The target is ADP-ribosyl-(dinitrogen reductase) hydrolase from Xanthomonadaceae: MAQIIISKEISRKLSSKHGVSEVDVHQCFANITGQLLVDLREEHKTDPRTIWFIAPTNKGRLLKVCYVPRGDFYIRTCYPPNDAEMAIYRKHGKPTDF

The starting antibody Fv, with its heavy (H:) and light (L:) chains each numbered sequentially: VH: QVQLQESGPGLVAPSQSLSITCTVSGFSLSQNNINWVRQPPGKGLEWLGMINIIGQTIYNSALKSRLSISKDNSKSQVFLKMNSLHTDDTARYYCARMQYISFGYWGQGTTVTVSS VL: DIVLTQSPASLSASVGETVTITCRASGNIGKSLAWYQQKQGKSPQLLVYYASKLADGVPSRFSGSGSGTQYSLKINSLQPDDFGSYYCQHKYTPEPTFGGGTKLEIK

Predicted starting complex, target first:
Amino acid sequence: MAQIIISKEISRKLSSKHGVSEVDVHQCFANITGQLLVDLREEHKTDPRTIWFIAPTNKGRLLKVCYVPRGDFYIRTCYPPNDAEMAIYRKHGKPTDF
Amino acid sequence: QVQLQESGPGLVAPSQSLSITCTVSGFSLSQNNINWVRQPPGKGLEWLGMINIIGQTIYNSALKSRLSISKDNSKSQVFLKMNSLHTDDTARYYCARMQYISFGYWGQGTTVTVSS
Amino acid sequence: DIVLTQSPASLSASVGETVTITCRASGNIGKSLAWYQQKQGKSPQLLVYYASKLADGVPSRFSGSGSGTQYSLKINSLQPDDFGSYYCQHKYTPEPTFGGGTKLEIK
Repeated sequence: MAQIIISKEISRKLSSKHGVSEVDVHQCFANITGQLLVDLREEHKTDPRTIWFIAPTNKGRLLKVCYVPRGDFYIRTCYPPNDAEMAIYRKHGKPTDF
Repeated sequence: QVQLQESGPGLVAPSQSLSITCTVSGFSLSQNNINWVRQPPGKGLEWLGMINIIGQTIYNSALKSRLSISKDNSKSQVFLKMNSLHTDDTARYYCARMQYISFGYWGQGTTVTVSS
Repeated sequence: DIVLTQSPASLSASVGETVTITCRASGNIGKSLAWYQQKQGKSPQLLVYYASKLADGVPSRFSGSGSGTQYSLKINSLQPDDFGSYYCQHKYTPEPTFGGGTKLEIK
């Protein structure tokens, strides 16, 4: 069973920079209703490639979650998406809830 | 058309195991989370657990030691297993698709009676 | 653990009346609350999510409201098809829980 891995460094950055808790990240994974997308941007290339999605917290706050899959899911970042990211996800992620 | 259908054993003896299959159609388990809920006769609803699109499971903490949820995306099936059954486990068992962080679509349920 | 307490446990009303069912949470659930209707012998059906948003196909005579620890479901102009049991449910914590239910009977 894959686990969500959030390092202490990432957790601090999410909290201080984005106001996002580890609980928020776990809730987003529990609330996915769209496809997982691959980050294809050249300046953010990772190996393996970063995967991302947009999902709500249990309070309905929409967050973009980015992770690297290495058996487990290593969280890279999580933050409220901008309008462009929302448009991309609606088109390609095809979420059922937003 | 979204549909969920539960299939279970009907009658099971105490101390044995319960296995229920939720077969879905009209949507993909690769894109939808499934929850399990039960309802004892004449009583309210009790959430049992969930499995999300990446295979992560969360269980009712009071029942966690006895529960296992798994799925086969290619067969459009979700499986509930409960061990060490008691007569108190007699209930109608439902699977439900999550929508709006709520249970938007429900199967018709299957009744499981735990009796000697 | 968040405990949801519904009141009343049962309620009788006539067609055309307006009824209100309440759901009290033991702690703040941030509008992470849904309402379900269950008719006798049938599966539950989602009526309201995020405390106040109507699910698809639900008549506008149903409405939800509330915040913090106090939530309500209001049914205006009660119809014969509305009798049954009603449950609130939260998902504020990783383990959702349901209220005990309210049985609505038509006189």

The structures and binding effects described here, however plausible, are computed predictions, not measurements.

The first mutant is H:I101T/L:K91R. H:Ile101 rests against target Asn31 and Asn58, while L:Lys91 hydrogen-bonds to Asn31 and, through its backbone, to Asn58. (Unprefixed residues always belong to the target.) The short version: better predicted binding. H:Thr101 also reaches Pro56, L:Arg91 adds packing and a side-chain hydrogen bond with Asn58, and L:Tyr50 picks up Lys59. Threonine's hydroxyl and arginine's branched donor group plausibly suit this polar patch, though neither can be credited alone. This becomes the template, the best design so far, on which further substitutions are made.

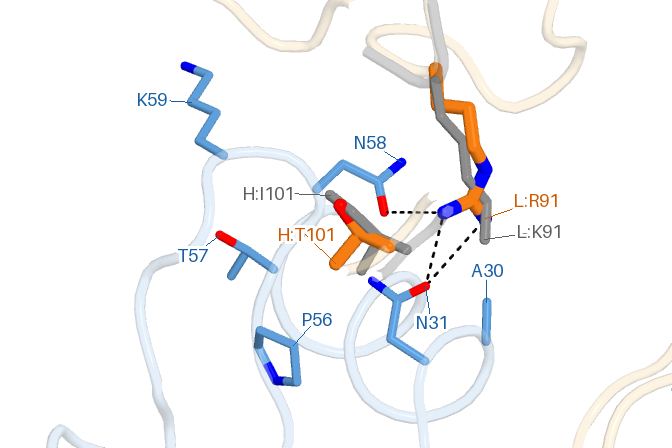
H:I101T/L:K91R with target Asn31, Pro56 and Asn58, showing old side chains in gray, new ones in orange and target residues in blue. Each close-up shows one of several predicted models, with close polar atoms joined by dashes; only those that persist from model to model count as bonds in the text.

H:R97P replaces a CDR-H3 arginine that only grazes Thr96. We annotate it as a far worse binder in prediction. No reliable bound structure emerges. So faint a contact hardly explains the loss; the arginine may instead support the loop's shape.

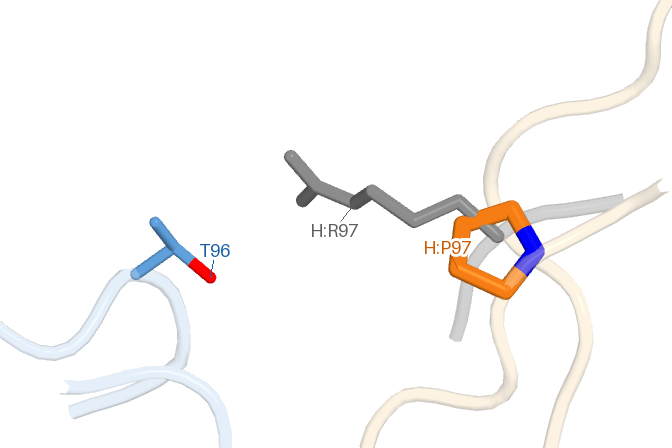
H:R97P, laid onto the template's pose, near target Thr96.

Next is H:T57Q/H:Y100E. H:Thr57 brushes Met1, while H:Tyr100 lies against Asp97 and hydrogen-bonds to it through its own backbone. In this mutant, the binder's predicted hold on the target is weaker. Its placement is uncertain. Glutamate could repel Asp97 and give up the ring's packing, but the other substitution may contribute.

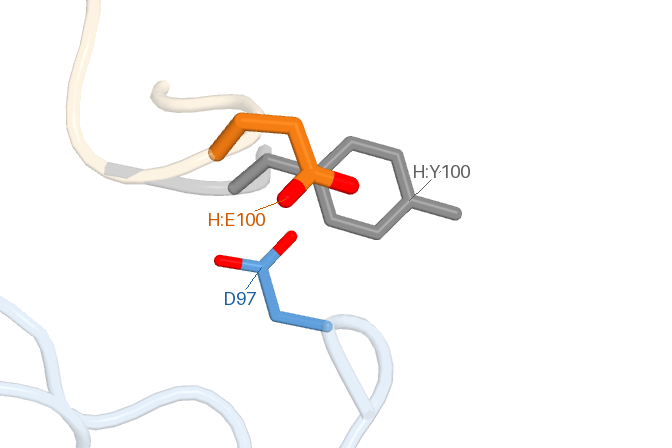
H:Y100E beside target Asp97.

H:I54V shortens a CDR-H2 side chain that sits against Phe29 and Phe73. As for binding, the mutant is expected to attach more loosely than the template. Its contacts cannot be assigned with confidence, but valine is probably too short to fill this aromatic patch.

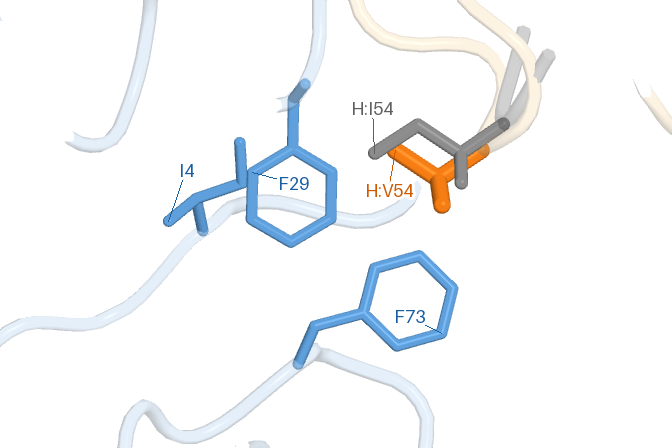
H:I54V with target Ile4, Phe29 and Phe73.

Consider H:N52I/L:S32L. H:Asn52 lightly meets Phe29, and L:Ser32 lies against Asn58, hydrogen-bonding to its backbone. In short, predicted binding is worse. The complex has no dependable model, though leucine's side chain cannot supply serine's hydrogen bond, which may be part of the cost.

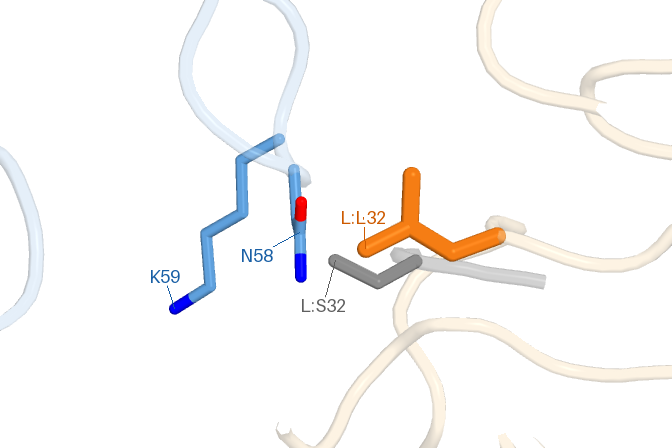
L:S32L with target Asn58 and Lys59.

H:I53P/H:I54L changes neighbors in CDR-H2. H:Ile53 contacts Ile32 and Leu36, and H:Ile54 contacts Phe29 and Phe73. This one goes down as a far better predicted binder and becomes the template. H:Pro53 keeps Ile32, while H:Leu54 spans Phe29, Ile32, Leu36 and Phe73. Nearby, H:Gln31 gains a backbone-to-backbone hydrogen bond with Gly34, H:Asn33 bonds to the Ile32 backbone, and H:Gln56 meets Phe73. Proline may set the loop so that leucine, which branches farther out than isoleucine, spreads across the hydrophobic patch. The credit belongs to the pair.

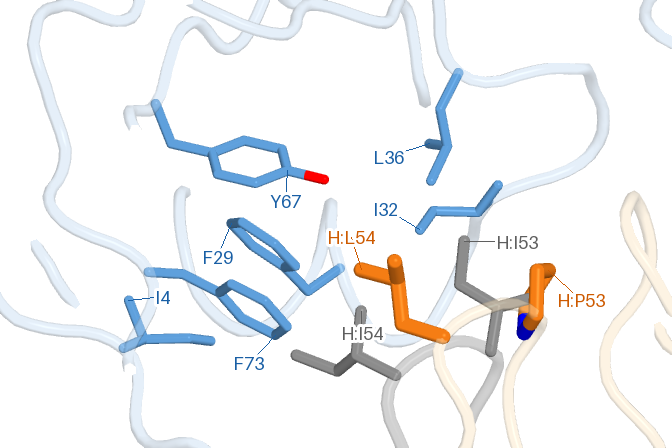
H:I53P/H:I54L with target Phe29, Ile32, Leu36 and Phe73.

In H:G55K/L:Y50D, the original H:Gly55 skims Met1, and L:Tyr50 of CDR-L2 covers Lys59 and Gly60. The mutant's modelled grip on the target is much weaker. H:Lys55 finds no lasting partner, and L:Asp50 scarcely reaches Asn58 and Lys59. H:Arg97 gains a salt bridge with Asp97, but H:Asn33 loses its bond to Ile32 and H:Thr101 its packing with Asn31. A negative charge near a lysine seems a poor replacement for a broad ring, although losing glycine's flexibility could also matter.

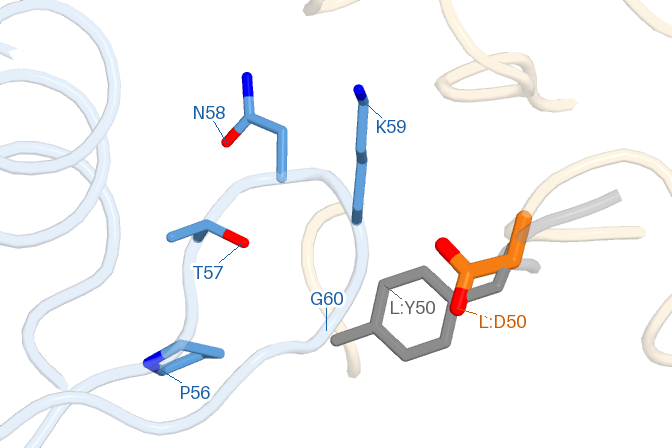
L:Y50D with target Asn58, Lys59 and Gly60.

Now take H:P53A/H:T57A/L:G30K. H:Pro53 rests on Ile32; H:Thr57 and L:Gly30 make only glancing contact with Met1 and Lys59, respectively. Regarding affinity, the prediction is looser binding. The replacements keep those same contacts. H:Gln56 gains a hydrogen bond to the Ala2 backbone, while H:Gln31 loses its bond to the Lys94 backbone. That exchange does not clearly explain the result.

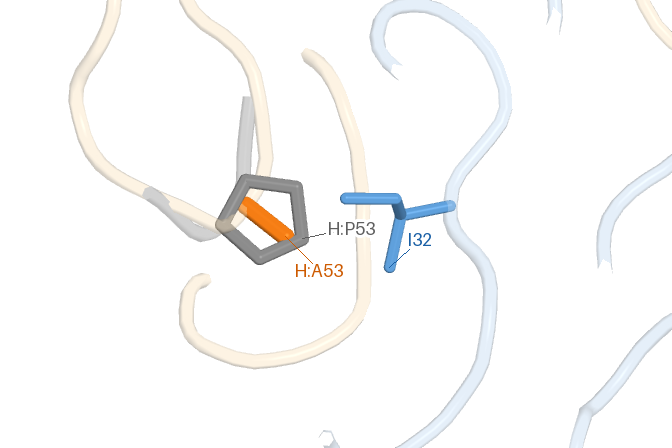
H:P53A beside target Ile32.

H:N33L/H:R97L places leucines in CDR-H1 and CDR-H3. H:Asn33 hydrogen-bonds to the backbones of Ala30 and Ile32, whereas H:Arg97 just brushes Thr96. Briefly, far worse binding is expected. No trustworthy arrangement is found. Leucine cannot reproduce asparagine's side-chain bonds, and removing the arginine may again disturb CDR-H3; the effects cannot be separated.

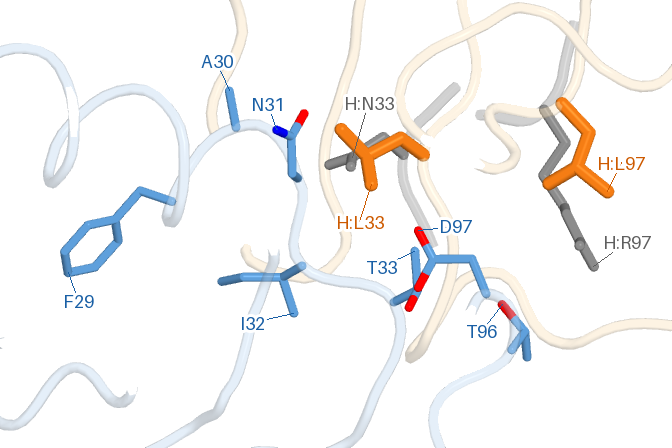
H:N33L/H:R97L with target Ala30, Ile32 and Thr96.

L:R91G removes the CDR-L3 side chain that hydrogen-bonds to Asn31 and Asn58 and leans on the latter. Our note here reads: predicted to be a far worse binder. The binding geometry is unresolved, but this lone substitution shows that the position matters. Glycine presumably forfeits the reach to the asparagines and may also slacken the loop.

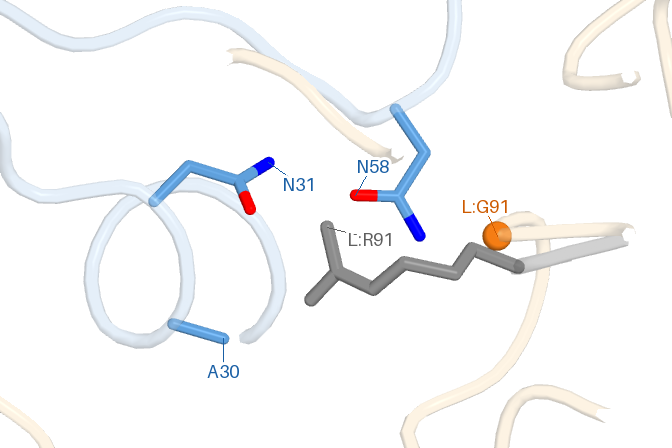
L:R91G, laid onto the template's pose, with target Ala30, Asn31 and Asn58.

H:L54Y/H:T101I alters both patches. H:Leu54 contacts Phe29, Ile32, Leu36 and Phe73, and H:Thr101 contacts Asn31, Pro56 and Asn58. In this mutant, the computed hold is far weaker. With no convincing structure, we can only infer that tyrosine is too bulky for leucine's niche, while restoring isoleucine may undo part of the first mutant's gain.

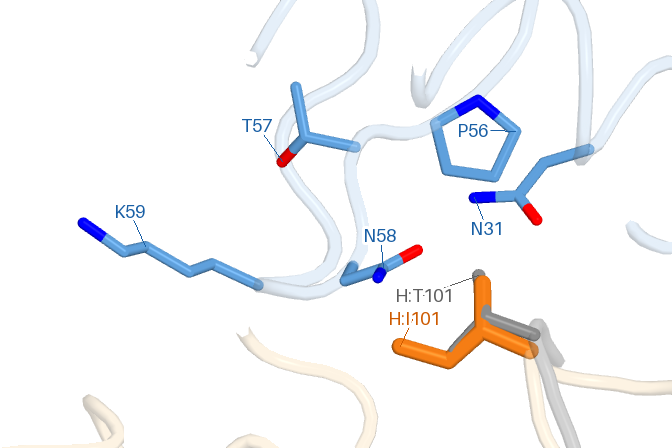
H:T101I with target Asn31, Pro56 and Asn58.

H:Q31N/L:R91K shortens two polar side chains. H:Gln31 lies along Gly34 and Gln35 and hydrogen-bonds to the backbones of Gly34, Gly93 and Lys94; L:Arg91 engages Asn31 and Asn58. As to this pair, it is predicted to bind more loosely. H:Asn31 retains the packing but not the hydrogen bonds, and L:Lys91 lacks the side-chain bond to Asn58, although H:Met98 now meets target Asn31. Reach, as well as polarity, probably matters at one or both positions.

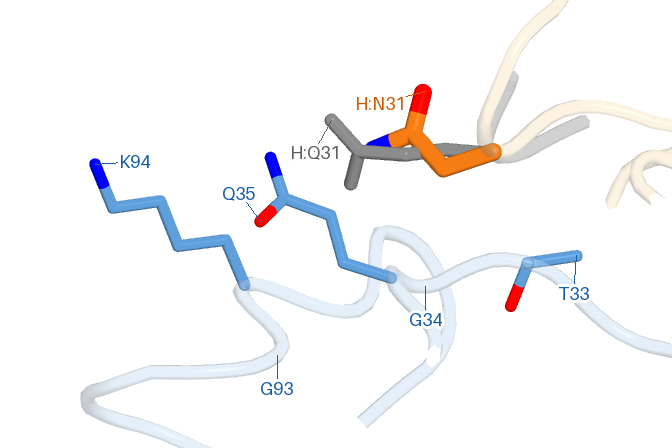
H:Q31N with target Gly34, Gln35, Gly93 and Lys94.

H:Q31N/H:T101Y/L:R91H again replaces the glutamine beside Gly34 and Gln35, along with the threonine and arginine that share Asn31 and Asn58. The upshot is far worse predicted binding. No well-defined complex results. Rings may crowd the asparagine patch and compound the shortening of H:Gln31, but no single cause is isolated.

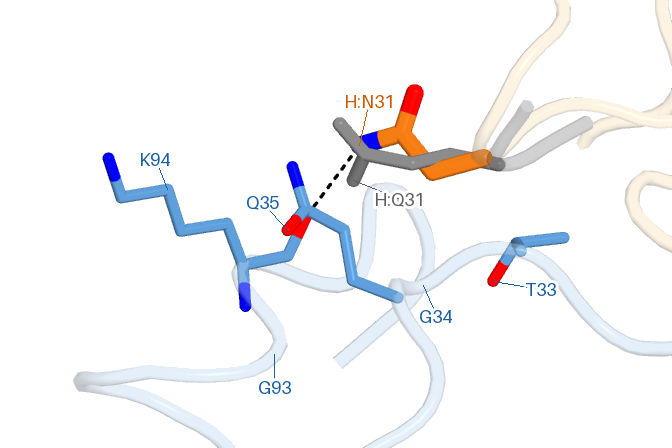
H:Q31N near target Thr33 to Gln35, Gly93 and Lys94.

H:I58W changes a CDR-H2 residue that has no persistent contact with the target. We mark it as a better binder by prediction, and it becomes the template. H:Trp58 settles against Ala30. The large indole ring apparently spans a gap that isoleucine cannot.

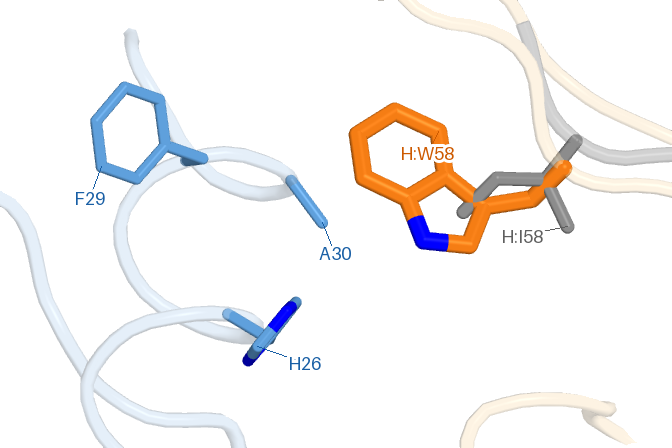
H:I58W with target His26, Phe29 and Ala30.

In H:G55D/H:M98Q/L:P94S, the original H:Gly55 grazes Met1, while H:Met98 and L:Pro94 have no consistent target partner. The mutant's predicted hold is stronger, and all three substitutions enter the template. H:Gln98 hydrogen-bonds to Asn31 and the Ala30 backbone; H:Asp55 still only grazes Met1, and L:Ser94 remains unengaged. Meanwhile, Asn58 loses its packing with H:Thr101 and L:Arg91, and its bond to that arginine's side chain. The glutamine's new bonds are a plausible source of the gain, though it is not tested alone.

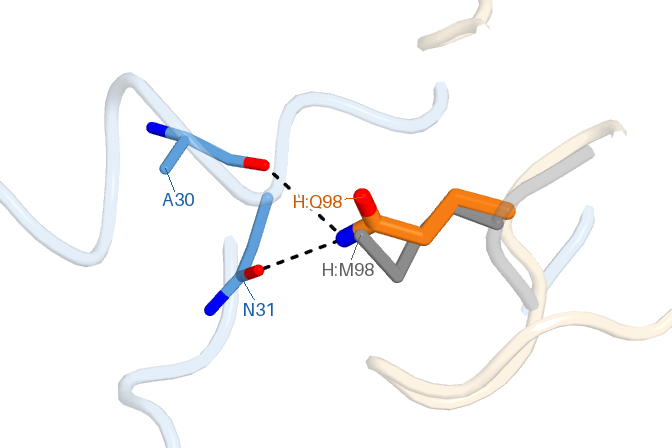
H:M98Q with target Ala30 and Asn31.

Turn to H:Q56M/H:F103L/L:S32N. H:Gln56 lies against Ile4 and Phe73, H:Phe103 has no stable target contact, and L:Ser32 bonds to the Asn58 backbone. On binding, the mutant is predicted to behave much like the template, which is retained. H:Met56 adds Phe29, H:Leu103 stays unengaged, and L:Asn32 preserves the hydrogen bond. H:Tyr100 gains a bond to the Asp97 backbone, and H:Thr101 trades Asn31 for Asn58. These shifts may be minor or may cancel.

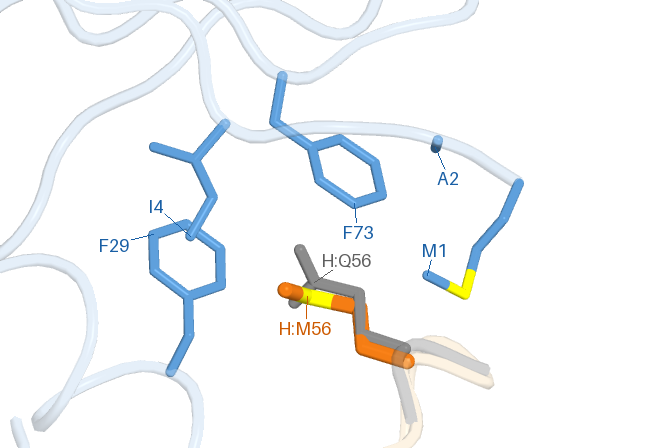
H:Q56M with target Ile4, Phe29 and Phe73.

H:P53R/H:Q56M/L:Y92N replaces the proline on Ile32, the glutamine on Ile4 and Phe73, and the tyrosine on Lys59. Put simply, computed binding is far worse. H:Arg53 keeps Ile32 and bonds to the Gly34 backbone, and H:Met56 again adds Phe29. L:Asn92 leaves Lys59, its backbone bonding to Gln27. H:Gln31 loses its packing with Gly34 and Gln35 and its bond to Gln35. Since H:Q56M also appears in a neutral mutant, the likelier causes are arginine displacing H:Gln31 and the missing tyrosine ring.

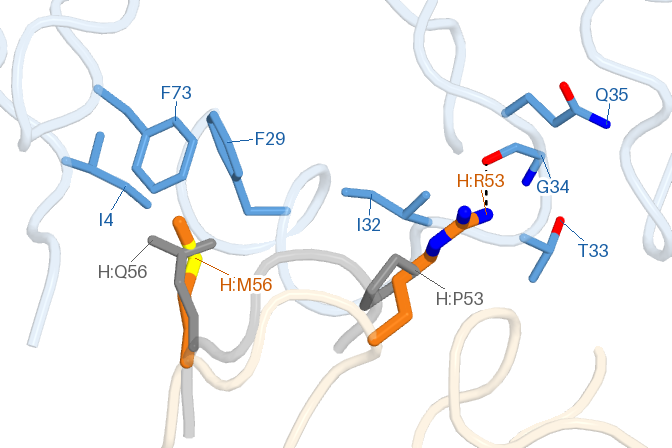
H:P53R/H:Q56M with target Phe29, Ile32, Gly34 and Phe73.

The best design overall carries H:I53P/H:I54L/H:G55D/H:I58W/H:M98Q/H:I101T/L:K91R/L:P94S. It is predicted to bind far better than the starting antibody, and its interface is modelled with confidence.

Its sequence: VH: QVQLQESGPGLVAPSQSLSITCTVSGFSLSQNNINWVRQPPGKGLEWLGMINPLDQTWYNSALKSRLSISKDNSKSQVFLKMNSLHTDDTARYYCARQQYTSFGYWGQGTTVTVSS VL: DIVLTQSPASLSASVGETVTITCRASGNIGKSLAWYQQKQGKSPQLLVYYASKLADGVPSRFSGSGSGTQYSLKINSLQPDDFGSYYCQHRYTSEPTFGGGTKLEIK

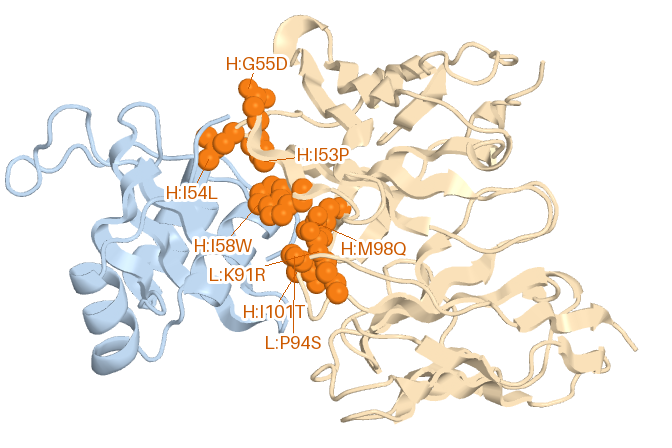
The final complex, with the target in pale blue, the binder in pale orange and side chains that differ from the start as orange spheres.

For this target, the predictions favor a closely fitted CDR-H2 against the hydrophobic surface: H:Pro53 on Ile32, medium-sized H:Leu54 among Phe29, Leu36 and Phe73, and broad H:Trp58 over Phe29 and Ala30. H:Gln56 extends the cover to Ile4.

Around that core they favor polar side chains of the right length, many directed at the target's backbone. H:Gln31 reaches Gly34, Gln35 and Lys94; H:Asn33 bonds to Ala30 and Ile32, H:Asn52 to Phe29, H:Gln98 to Ala30 and Asn31, and L:Ser32 to Asn58. Small H:Thr101 and long L:Arg91 are the preferred pairing at the asparagine patch, although the arginine's remaining contact in the final model is through its backbone. Tyrosine rings complete the interface, with H:Tyr100 on Asp97 and both L:Tyr50 and L:Tyr92 on Lys59.

The predictions argue most directly against valine at H:54, glycine at L:91 and proline at H:97. With less certain attribution, they also disfavor exchanging those tyrosines for acidic or small polar residues, making hydrogen-bonding side chains shorter or hydrophobic, and placing bulky rings at H:54 or H:101.